# Nanobody mutations against a head-tail adaptor protein

The target is the head-tail adaptor protein from Erythrobacteraceae.

Target sequence: MDGAAARDRKIVFRSNEPTESPTGEMVPDPGEPFATAMASVNYGKASERRQAGADSAEATATARVLSTEKTRAINADHIAELDEATWNVAGNVPWGRRHRDITLVRRA

Starting nanobody, numbered sequentially along the chain: EVQLVESGGGVVQPGGSLRLSCVASRITSSLLRMAWYRQTPGNQRDWLATISHSGTAKYADSVKGRFTVSRDNAKNTVYLQMNSLRPEDTALYYCRDFVRDYWGQGTLVTVSS

Predicted complex (target, then binder):
């Protein structure tokens, strides 16, 4: 079926348990990769509006990956490395029988 | 887009207990990593506790053993149970969506000496 977008982007998922810095600020502390997948990525409208000069506090993306034991375990405690940027996971829902749609957010 | 509302603040005596709630609305997915902070006049907000989506908690040393953070994802709610309260715990308490960096309006806790 020709309706599926190509999964041509590598995405890597890690745990991210924030830790307190010596000055008392909470900072990210990424763990080891636990899942790597190829994804079809669709960037949200906020990212496109930044290109057009509109301000936005949040960029979004959806990464569609194959459904596996590891990708089904992805949740909002995790981060993703995608396109040389770090994203926070905001959701993980089924898409069809064999895929997951992983929602990603980051500060713009 | 996410809206956070804290409640449960009030006046208590030293040694007393309070349970704060933070209800999130306009959530399109699971409630994400959440945190509790407090602020006294003239100071920056101090981090108190963080709770992950799966329920794993971390605490600042100043409250460890006295405060417990928990969550009910079905209700999009995070709680802060505060025990053995002291006058220095008097502050405006905020919840924060740590991921989206949204803050609630705060709920005032006063511990009378």
């Amino acid at each position: 079926m020709d309706g599926a977008a190509a999964r041509d982007r590598k995405i890597v998922f890690r745990s991210n348990e924030p830790t307190e810095s010596p000055t008392g600020e909470m900072v990210p502390d990424p763990g080891e990769p636990f899942a790597t997948a190829m994804a079809s990525v669709n960037y949200g409208k906020a990212s496109e509006r930044r290109q057009a000069g509109a301000d936005s506090a949040e960029a979004t993306a959806t990464a569609r990956v194959l459904s596996t034991e590891k990708t089904r375990a992805i949740n909002a405690d995790h981060i993703a490395e995608l396109d040389e940027a770090t994203w926070n996971v905001a959701g993980n829902v089924p898409w069809g029988r064999r895929h997951r749609d992983i929602t990603l957010v980051r500060r713009a | 887009e996410v809206q956070l509302v804290e409640s449960g603040g009030g006046v208590v005596q030293p040694g007393g207990s309070l349970r704060l709630s933070c209800v999130a609305s306009r959530i399109t997915s699971s409630l994400l990593r959440m945190a509790w902070y407090r602020q006294t006049p003239g100071n920056q907000r101090d981090w108190l506790a963080t709770i992950s989506h799966s329920g794993t908690a971390k605490y600042a040393d100043s409250v460890k053993g006295r405060f417990t953070v928990s969550r009910d994802n079905a209700k999009n709610t995070v709680y802060l149970q505060m025990n053995s309260l002291r006058p220095e715990d008097t502050a405006l308490y905020y919840c924060r969506d740590f991921v989206r960096d949204y803050w609630g309006q705060g709920t005032l806790v006063t511990v009378s000496s």

All structures and binding outcomes here are computed predictions, with no measurements behind them.

## 1. S29→I

Is the S29→I variant worth synthesizing if my goal is tighter binding?

Prediction: No, it probably binds worse than the starting design. Binder S29, in CDR1, only grazes target A90. With isoleucine, the nanobody cannot be placed reliably on the target, so there are no new contacts to explain the decline. Serine stays.

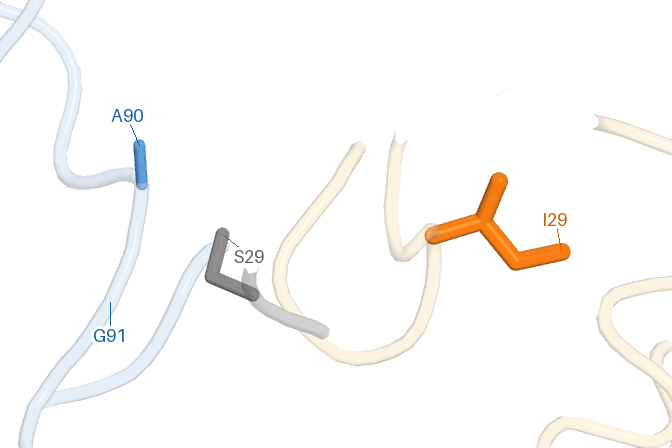
S29→I is overlaid on the earlier design's pose near target A90 and G91, with the old side chain gray, the new one orange and target residues blue. Here and below, any dashes link polar atoms that lie close in one sampled model; the text goes by what most predictions agree on, which may be fewer bonds.

## 2. F98→S

Could you check whether F98→S gives the target a stronger partner than the best design so far?

Prediction: No, a weaker one is expected. Binder F98, in CDR3, rests against target P18 and M26, whereas the serine variant has no dependable binding pose. A small polar side chain probably cannot replace the ring on this nonpolar patch, and F98 is retained.

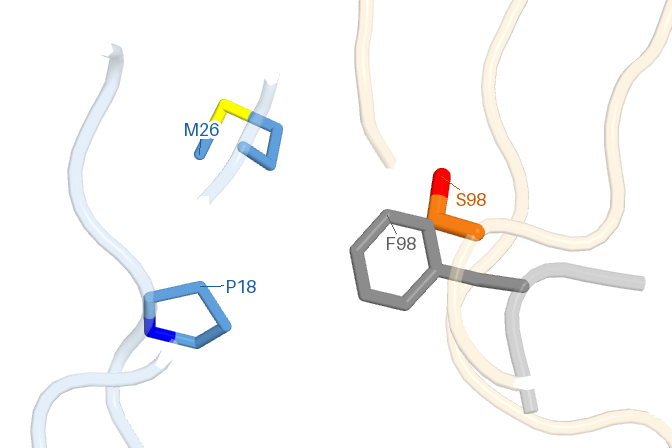
F98→S is shown with target P18 and M26.

## 3. R100→F

Where does the R100→F variant land relative to the best design so far?

Prediction: Above it. Binder R100, in CDR3, forms a salt bridge with target E58. Phenylalanine gives that up and lies against target E58, V105, R106 and R107. Even charged residues have nonpolar carbon stems, and covering these along with the valine may be worth more than the charge pair.

The pose also shifts, which may contribute. Binder T28 gains a hydrogen bond to target E58, binder F98 reaches target V27, and binder W47 leaves target E20. R100→F is carried forward.

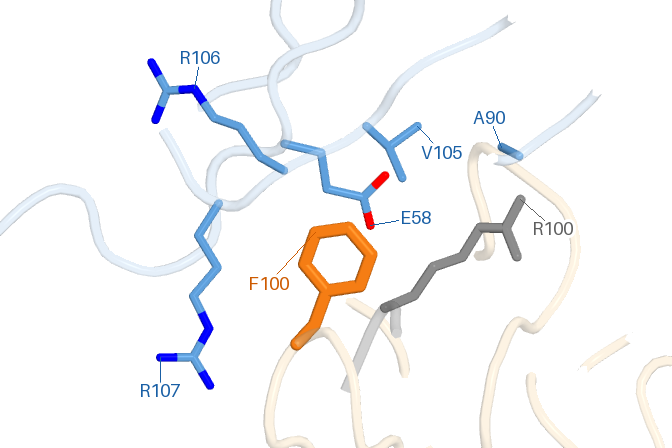
R100→F is shown with target E58, V105, R106 and R107.

## 4. S29→K

Is S29→K worth making for tighter binding?

Prediction: Probably not; modelled binding looks unchanged. In the shifted pose, binder S29 only brushes target E58 and V105, and lysine finds no lasting partner. Binder Y102 gains a hydrogen bond to target S56, while binder T28 loses its bond to target E58. These changes may offset each other. The mutation is not kept.

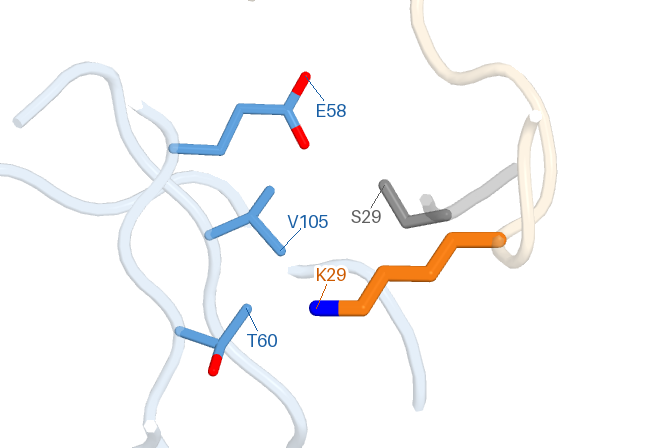
S29→K is shown with target E58, T60 and V105.

## 5. F100→Y

Does F100→Y give the target a stronger partner than the best design so far?

Prediction: No, it is modelled as a weaker one. Tyrosine hydrogen-bonds to target E58 and makes a backbone hydrogen bond with target R107. It still lies against both, but loses phenylalanine's contact with target V105 and R106, and binder L32 comes off target A90. The polar gains apparently do not repay the lost packing, so F100 stays.

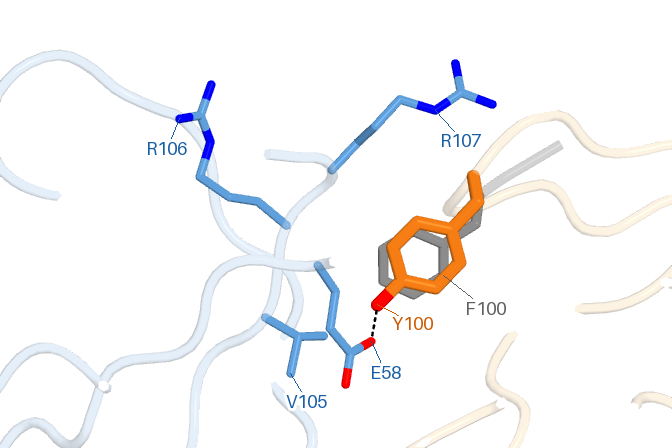
F100→Y is shown with target E58, V105, R106 and R107.

## 6. R33→T

Where does R33→T stand against the best design so far?

Prediction: Below it. Binder R33, in CDR1, hydrogen-bonds to the backbone of target N16, forms a salt bridge with target E17 and leans on target P18. Threonine keeps only a glancing contact with that proline, suggesting it is too short for the site. Binder F98 picks up target P28, while binder L32 loses target A90. The mutation is dropped.

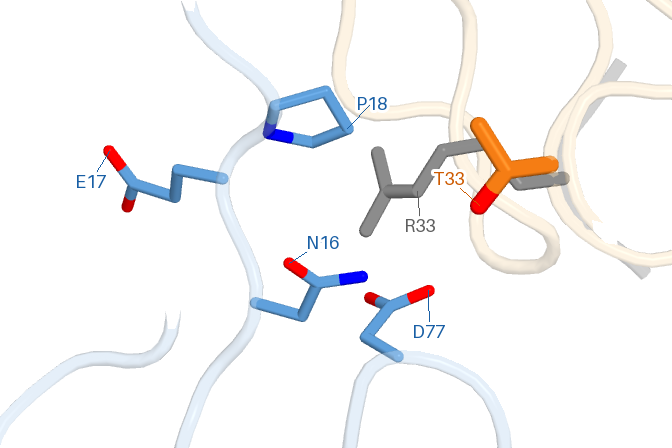
R33→T is shown with target N16, E17, P18 and D77.

## 7. F100→G

If I want tighter binding, should I synthesize F100→G?

Prediction: No, it is expected to bind worse. Glycine removes the ring that covers target E58, V105, R106 and R107, leaving only faint contact with R107. In CDR1, binder I27 and S30 now engage target R107, and binder T28 makes a backbone hydrogen bond with target E58, but binder F98 loses target V27. The missing ring, and perhaps a floppier CDR3, seem to outweigh the gains. F100 remains.

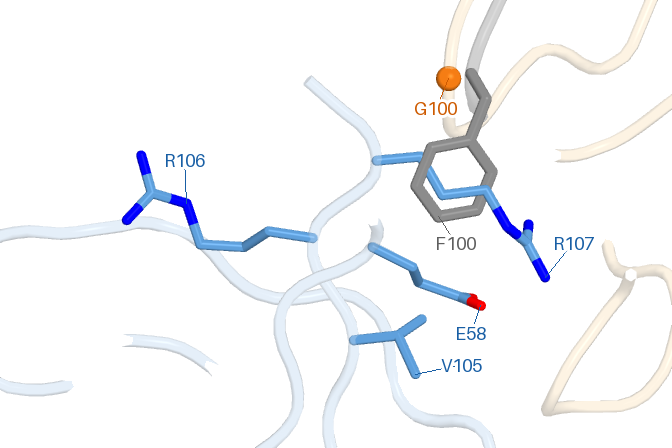
F100→G is shown with target E58, V105, R106 and R107.

## 8. K58→R

Could you check whether K58→R makes a stronger partner than the best design so far?

Prediction: No, an equivalent one is expected. Binder K58, in CDR2, hydrogen-bonds to the backbone of target P18. Arginine, another long, positively charged donor, does the same. Binder Y102 gains a hydrogen bond to target E58 without evident benefit, and the mutation is not adopted.

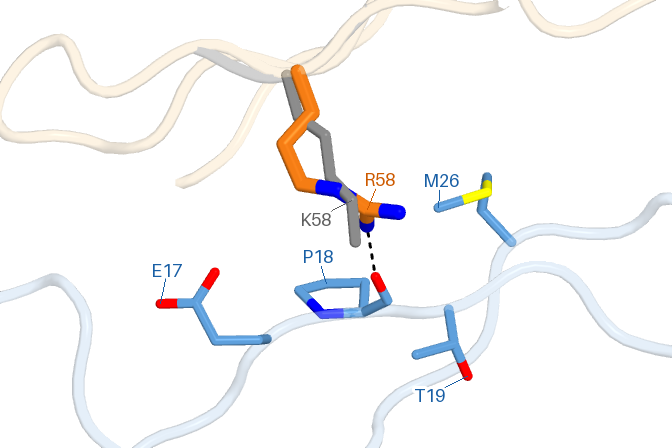
K58→R is shown with target E17, P18, T19 and M26.

## 9. S54→W

Where does the S54→W variant land relative to the best design so far?

Prediction: Below it. Binder S54, in CDR2, holds target D77 through backbone and side-chain hydrogen bonds. Tryptophan replaces these with packing against target N75 and D77. A bulky, mostly nonpolar ring is probably a poor substitute for a hydroxyl beside these polar residues. Serine stays.

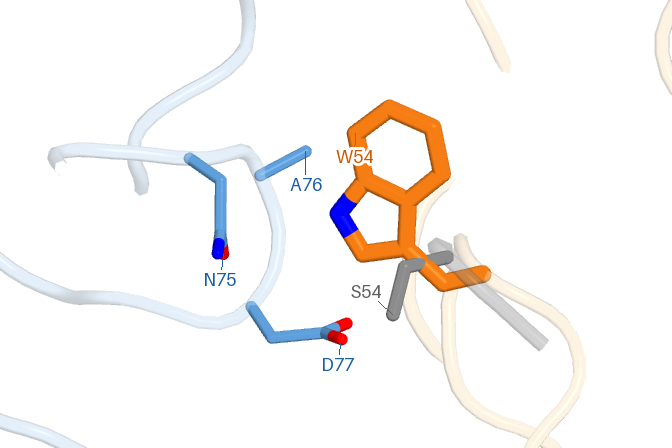
S54→W is shown with target N75, A76 and D77.

## 10. K58→L

Is the K58→L variant worth synthesizing for tighter binding?

Prediction: Probably not; computed binding is about the same. Leucine trades lysine's hydrogen bond to the backbone of target P18 for packing against that proline, and binder Y102 settles against target S56. This suggests that binder position 58 can do without a charge or a hydrogen bond if it offers nonpolar contact. The best design so far is unchanged.

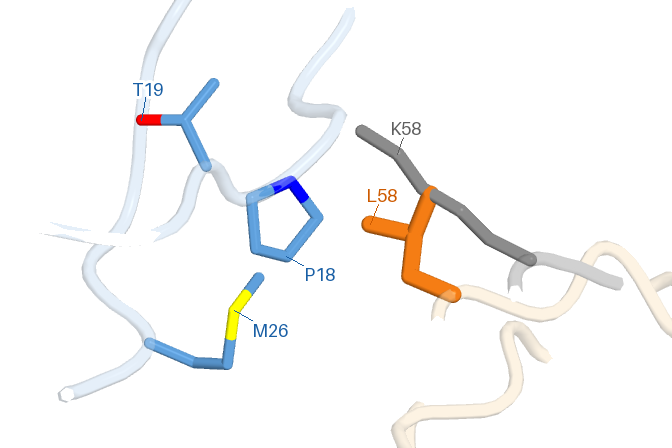
K58→L is shown with target P18, T19 and M26.

## 11. R26→K

Would R26→K give the target a stronger partner than the best design so far?

Prediction: No, it is modelled as an equivalent one. Neither arginine nor lysine makes persistent contact with the target from this CDR1 position. The swap also preserves the charge, so the interface probably feels little difference. Binder R26 stays.

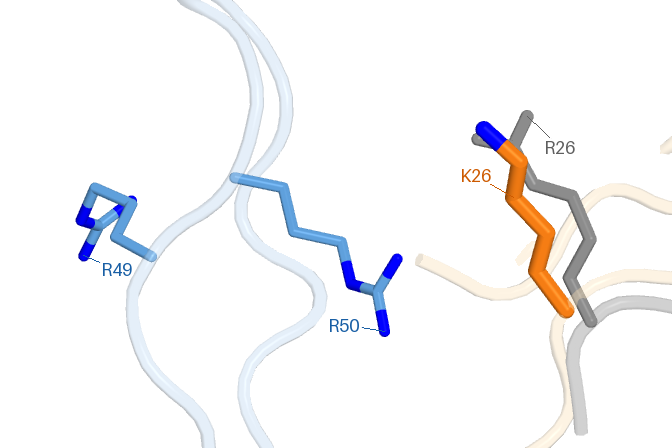
R26→K is shown with target R49 and R50.

## 12. S54→R

How does S54→R place against the best design so far?

Prediction: On par. Like tryptophan, arginine loses serine's hydrogen bonds to target D77 and lies against target N75 and D77, yet it avoids the penalty. Its positive charge near the aspartate may compensate, although no salt bridge appears and the contacts alone do not explain the difference. Binder S54 is retained.

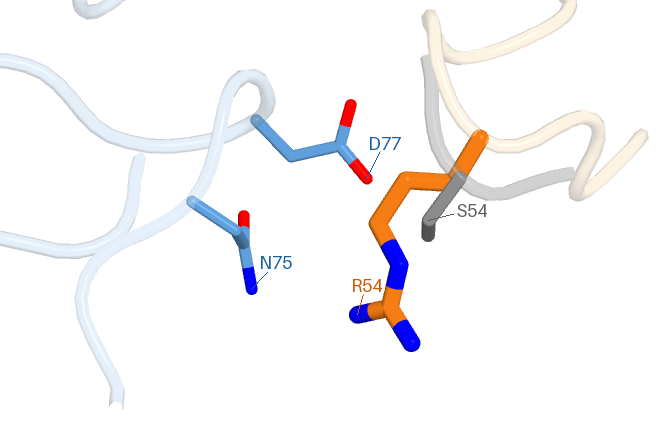
S54→R is shown with target N75 and D77.

## 13. R33→H

Is R33→H worth making if tighter binding is the goal?

Prediction: No, weaker binding is expected. Histidine keeps the hydrogen bond to the backbone of target N16 and the contact with target P18, and also meets target D77. The salt bridge to target E17 disappears, as does the contact between binder L32 and target A90. A rigid polar ring may offer too little in return, and the mutation is set aside.

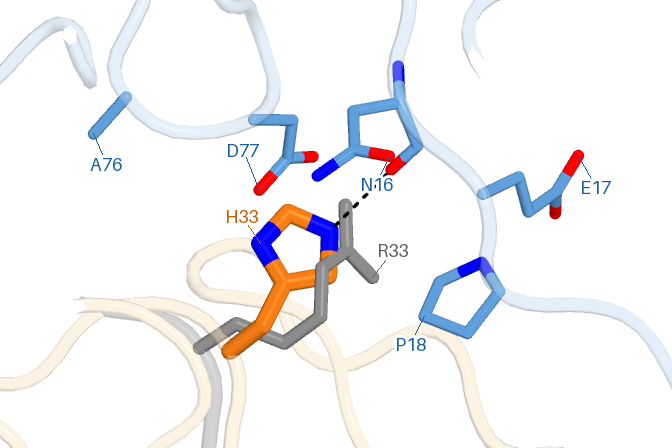
R33→H is shown with target N16, E17, P18 and D77.

## 14. R33→M

Could you check whether R33→M gives the target a stronger partner than the best design so far?

Prediction: Yes, a far stronger one is expected. Methionine gives up arginine's hydrogen bond to target N16 and salt bridge to target E17, and nestles against target P18 and P28. Binder F98 also gains contact with target P28, while binder L32 loses target A90.

Those neighboring changes also occur with threonine, so they are unlikely to explain the gain alone. Threonine, histidine and methionine all lose the salt bridge, but only methionine itself reaches target P28. A long, flexible, nonpolar side chain seems to suit these proline rings. R33→M is carried forward alongside R100→F.

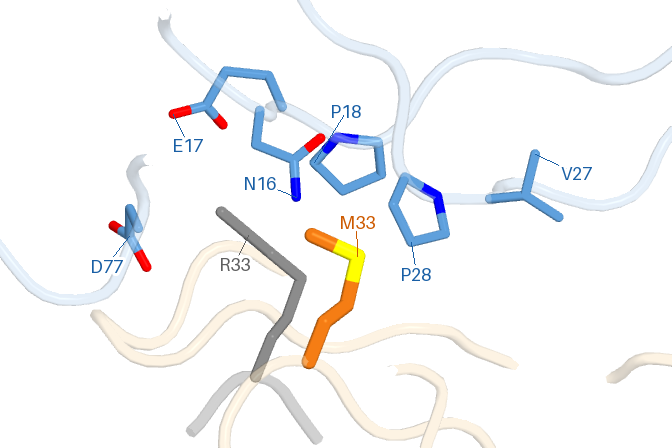
R33→M is shown with target N16, E17, P18 and P28.

## 15. F100→Y

With binder M33 in place, where does F100→Y land relative to the best design so far?

Prediction: Below it. Tyrosine again hydrogen-bonds to target E58. This time it keeps the packing against target E58 and V105 but loses target R106 and R107. In both backgrounds, accommodating the hydroxyl may draw the ring off part of the surface that phenylalanine covers. F100 stays.

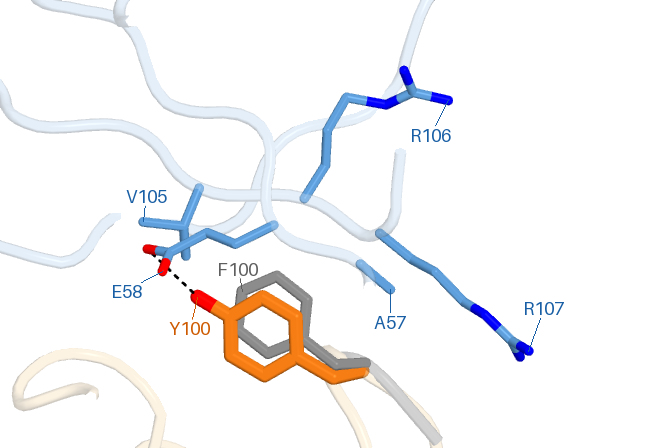
F100→Y is shown with target A57, E58, V105, R106 and R107.

## 16. K58→Y

Is the K58→Y variant worth synthesizing if my goal is tighter binding?

Prediction: Yes, likely worth it, as modelled binding improves. In the design carrying M33, binder K58 rests against target M26 rather than hydrogen-bonding to target P18. Tyrosine packs against both residues. Its broad ring may span this nonpolar patch better than arginine or leucine, which engage only P18, though those variants are built on the design with R33. K58→Y is kept.

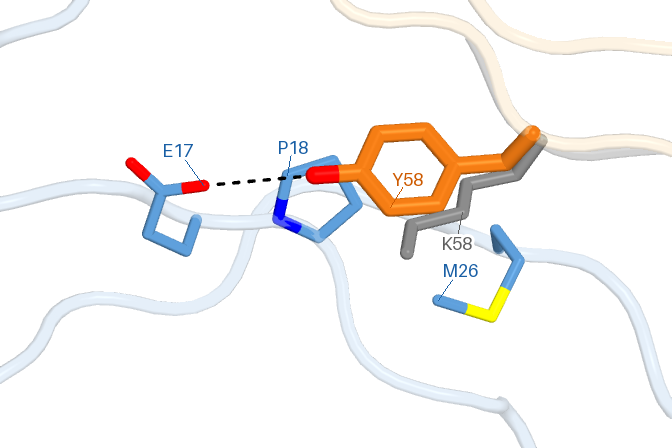
K58→Y is shown with target E17, P18 and M26.

## The resulting design

The overall best is R33→M + K58→Y + R100→F. It is predicted to bind far better than the starting nanobody, and its interface is modelled with confidence.

Final sequence: EVQLVESGGGVVQPGGSLRLSCVASRITSSLLMMAWYRQTPGNQRDWLATISHSGTAYYADSVKGRFTVSRDNAKNTVYLQMNSLRPEDTALYYCRDFVFDYWGQGTLVTVSS

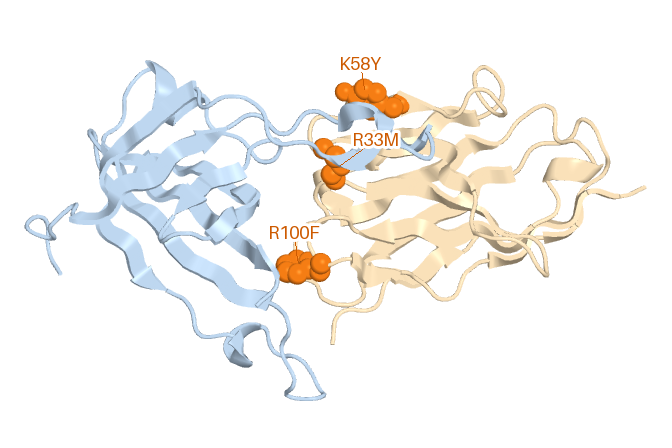
The whole final complex is shown with the target pale blue, the binder pale orange and the side chains of R33→M + K58→Y + R100→F as orange spheres.

## What does this target want from a binder?

The predictions favor nonpolar coverage of target P18, M26, V27 and P28. In the final binder, flexible M33 meets the prolines, aromatic Y58 covers target P18 and M26, and aromatic F98 lies against target V27 and P28. They also favor phenylalanine at binder position 100, across target E58, V105, R106 and R107.

Polar contacts accompany this packing. Binder H53 and S54 hydrogen-bond to target D77, and a small hydroxyl suffices at position 54, where arginine is also tolerated. In the binder's CDR3, R96 and D101 form salt bridges with target E25 and R107 respectively, V99 touches target N88, and Y102 hydrogen-bonds to target E58. Binder Y37, W47 and T50 engage the target strand at E25 and M26. Apart from S54, these positions are not mutated, so their importance is inferred from the structure alone.

In the binder, the predictions argue against shrinking F98 or F100, placing tyrosine or arginine at 100, using threonine or histidine at 33, and introducing tryptophan at 54 or isoleucine at 29. Lysine at the peripheral positions 26 and 29 brings no expected gain. Each favored mutation replaces a long, positively charged side chain with a nonpolar or aromatic one that packs more broadly against the target.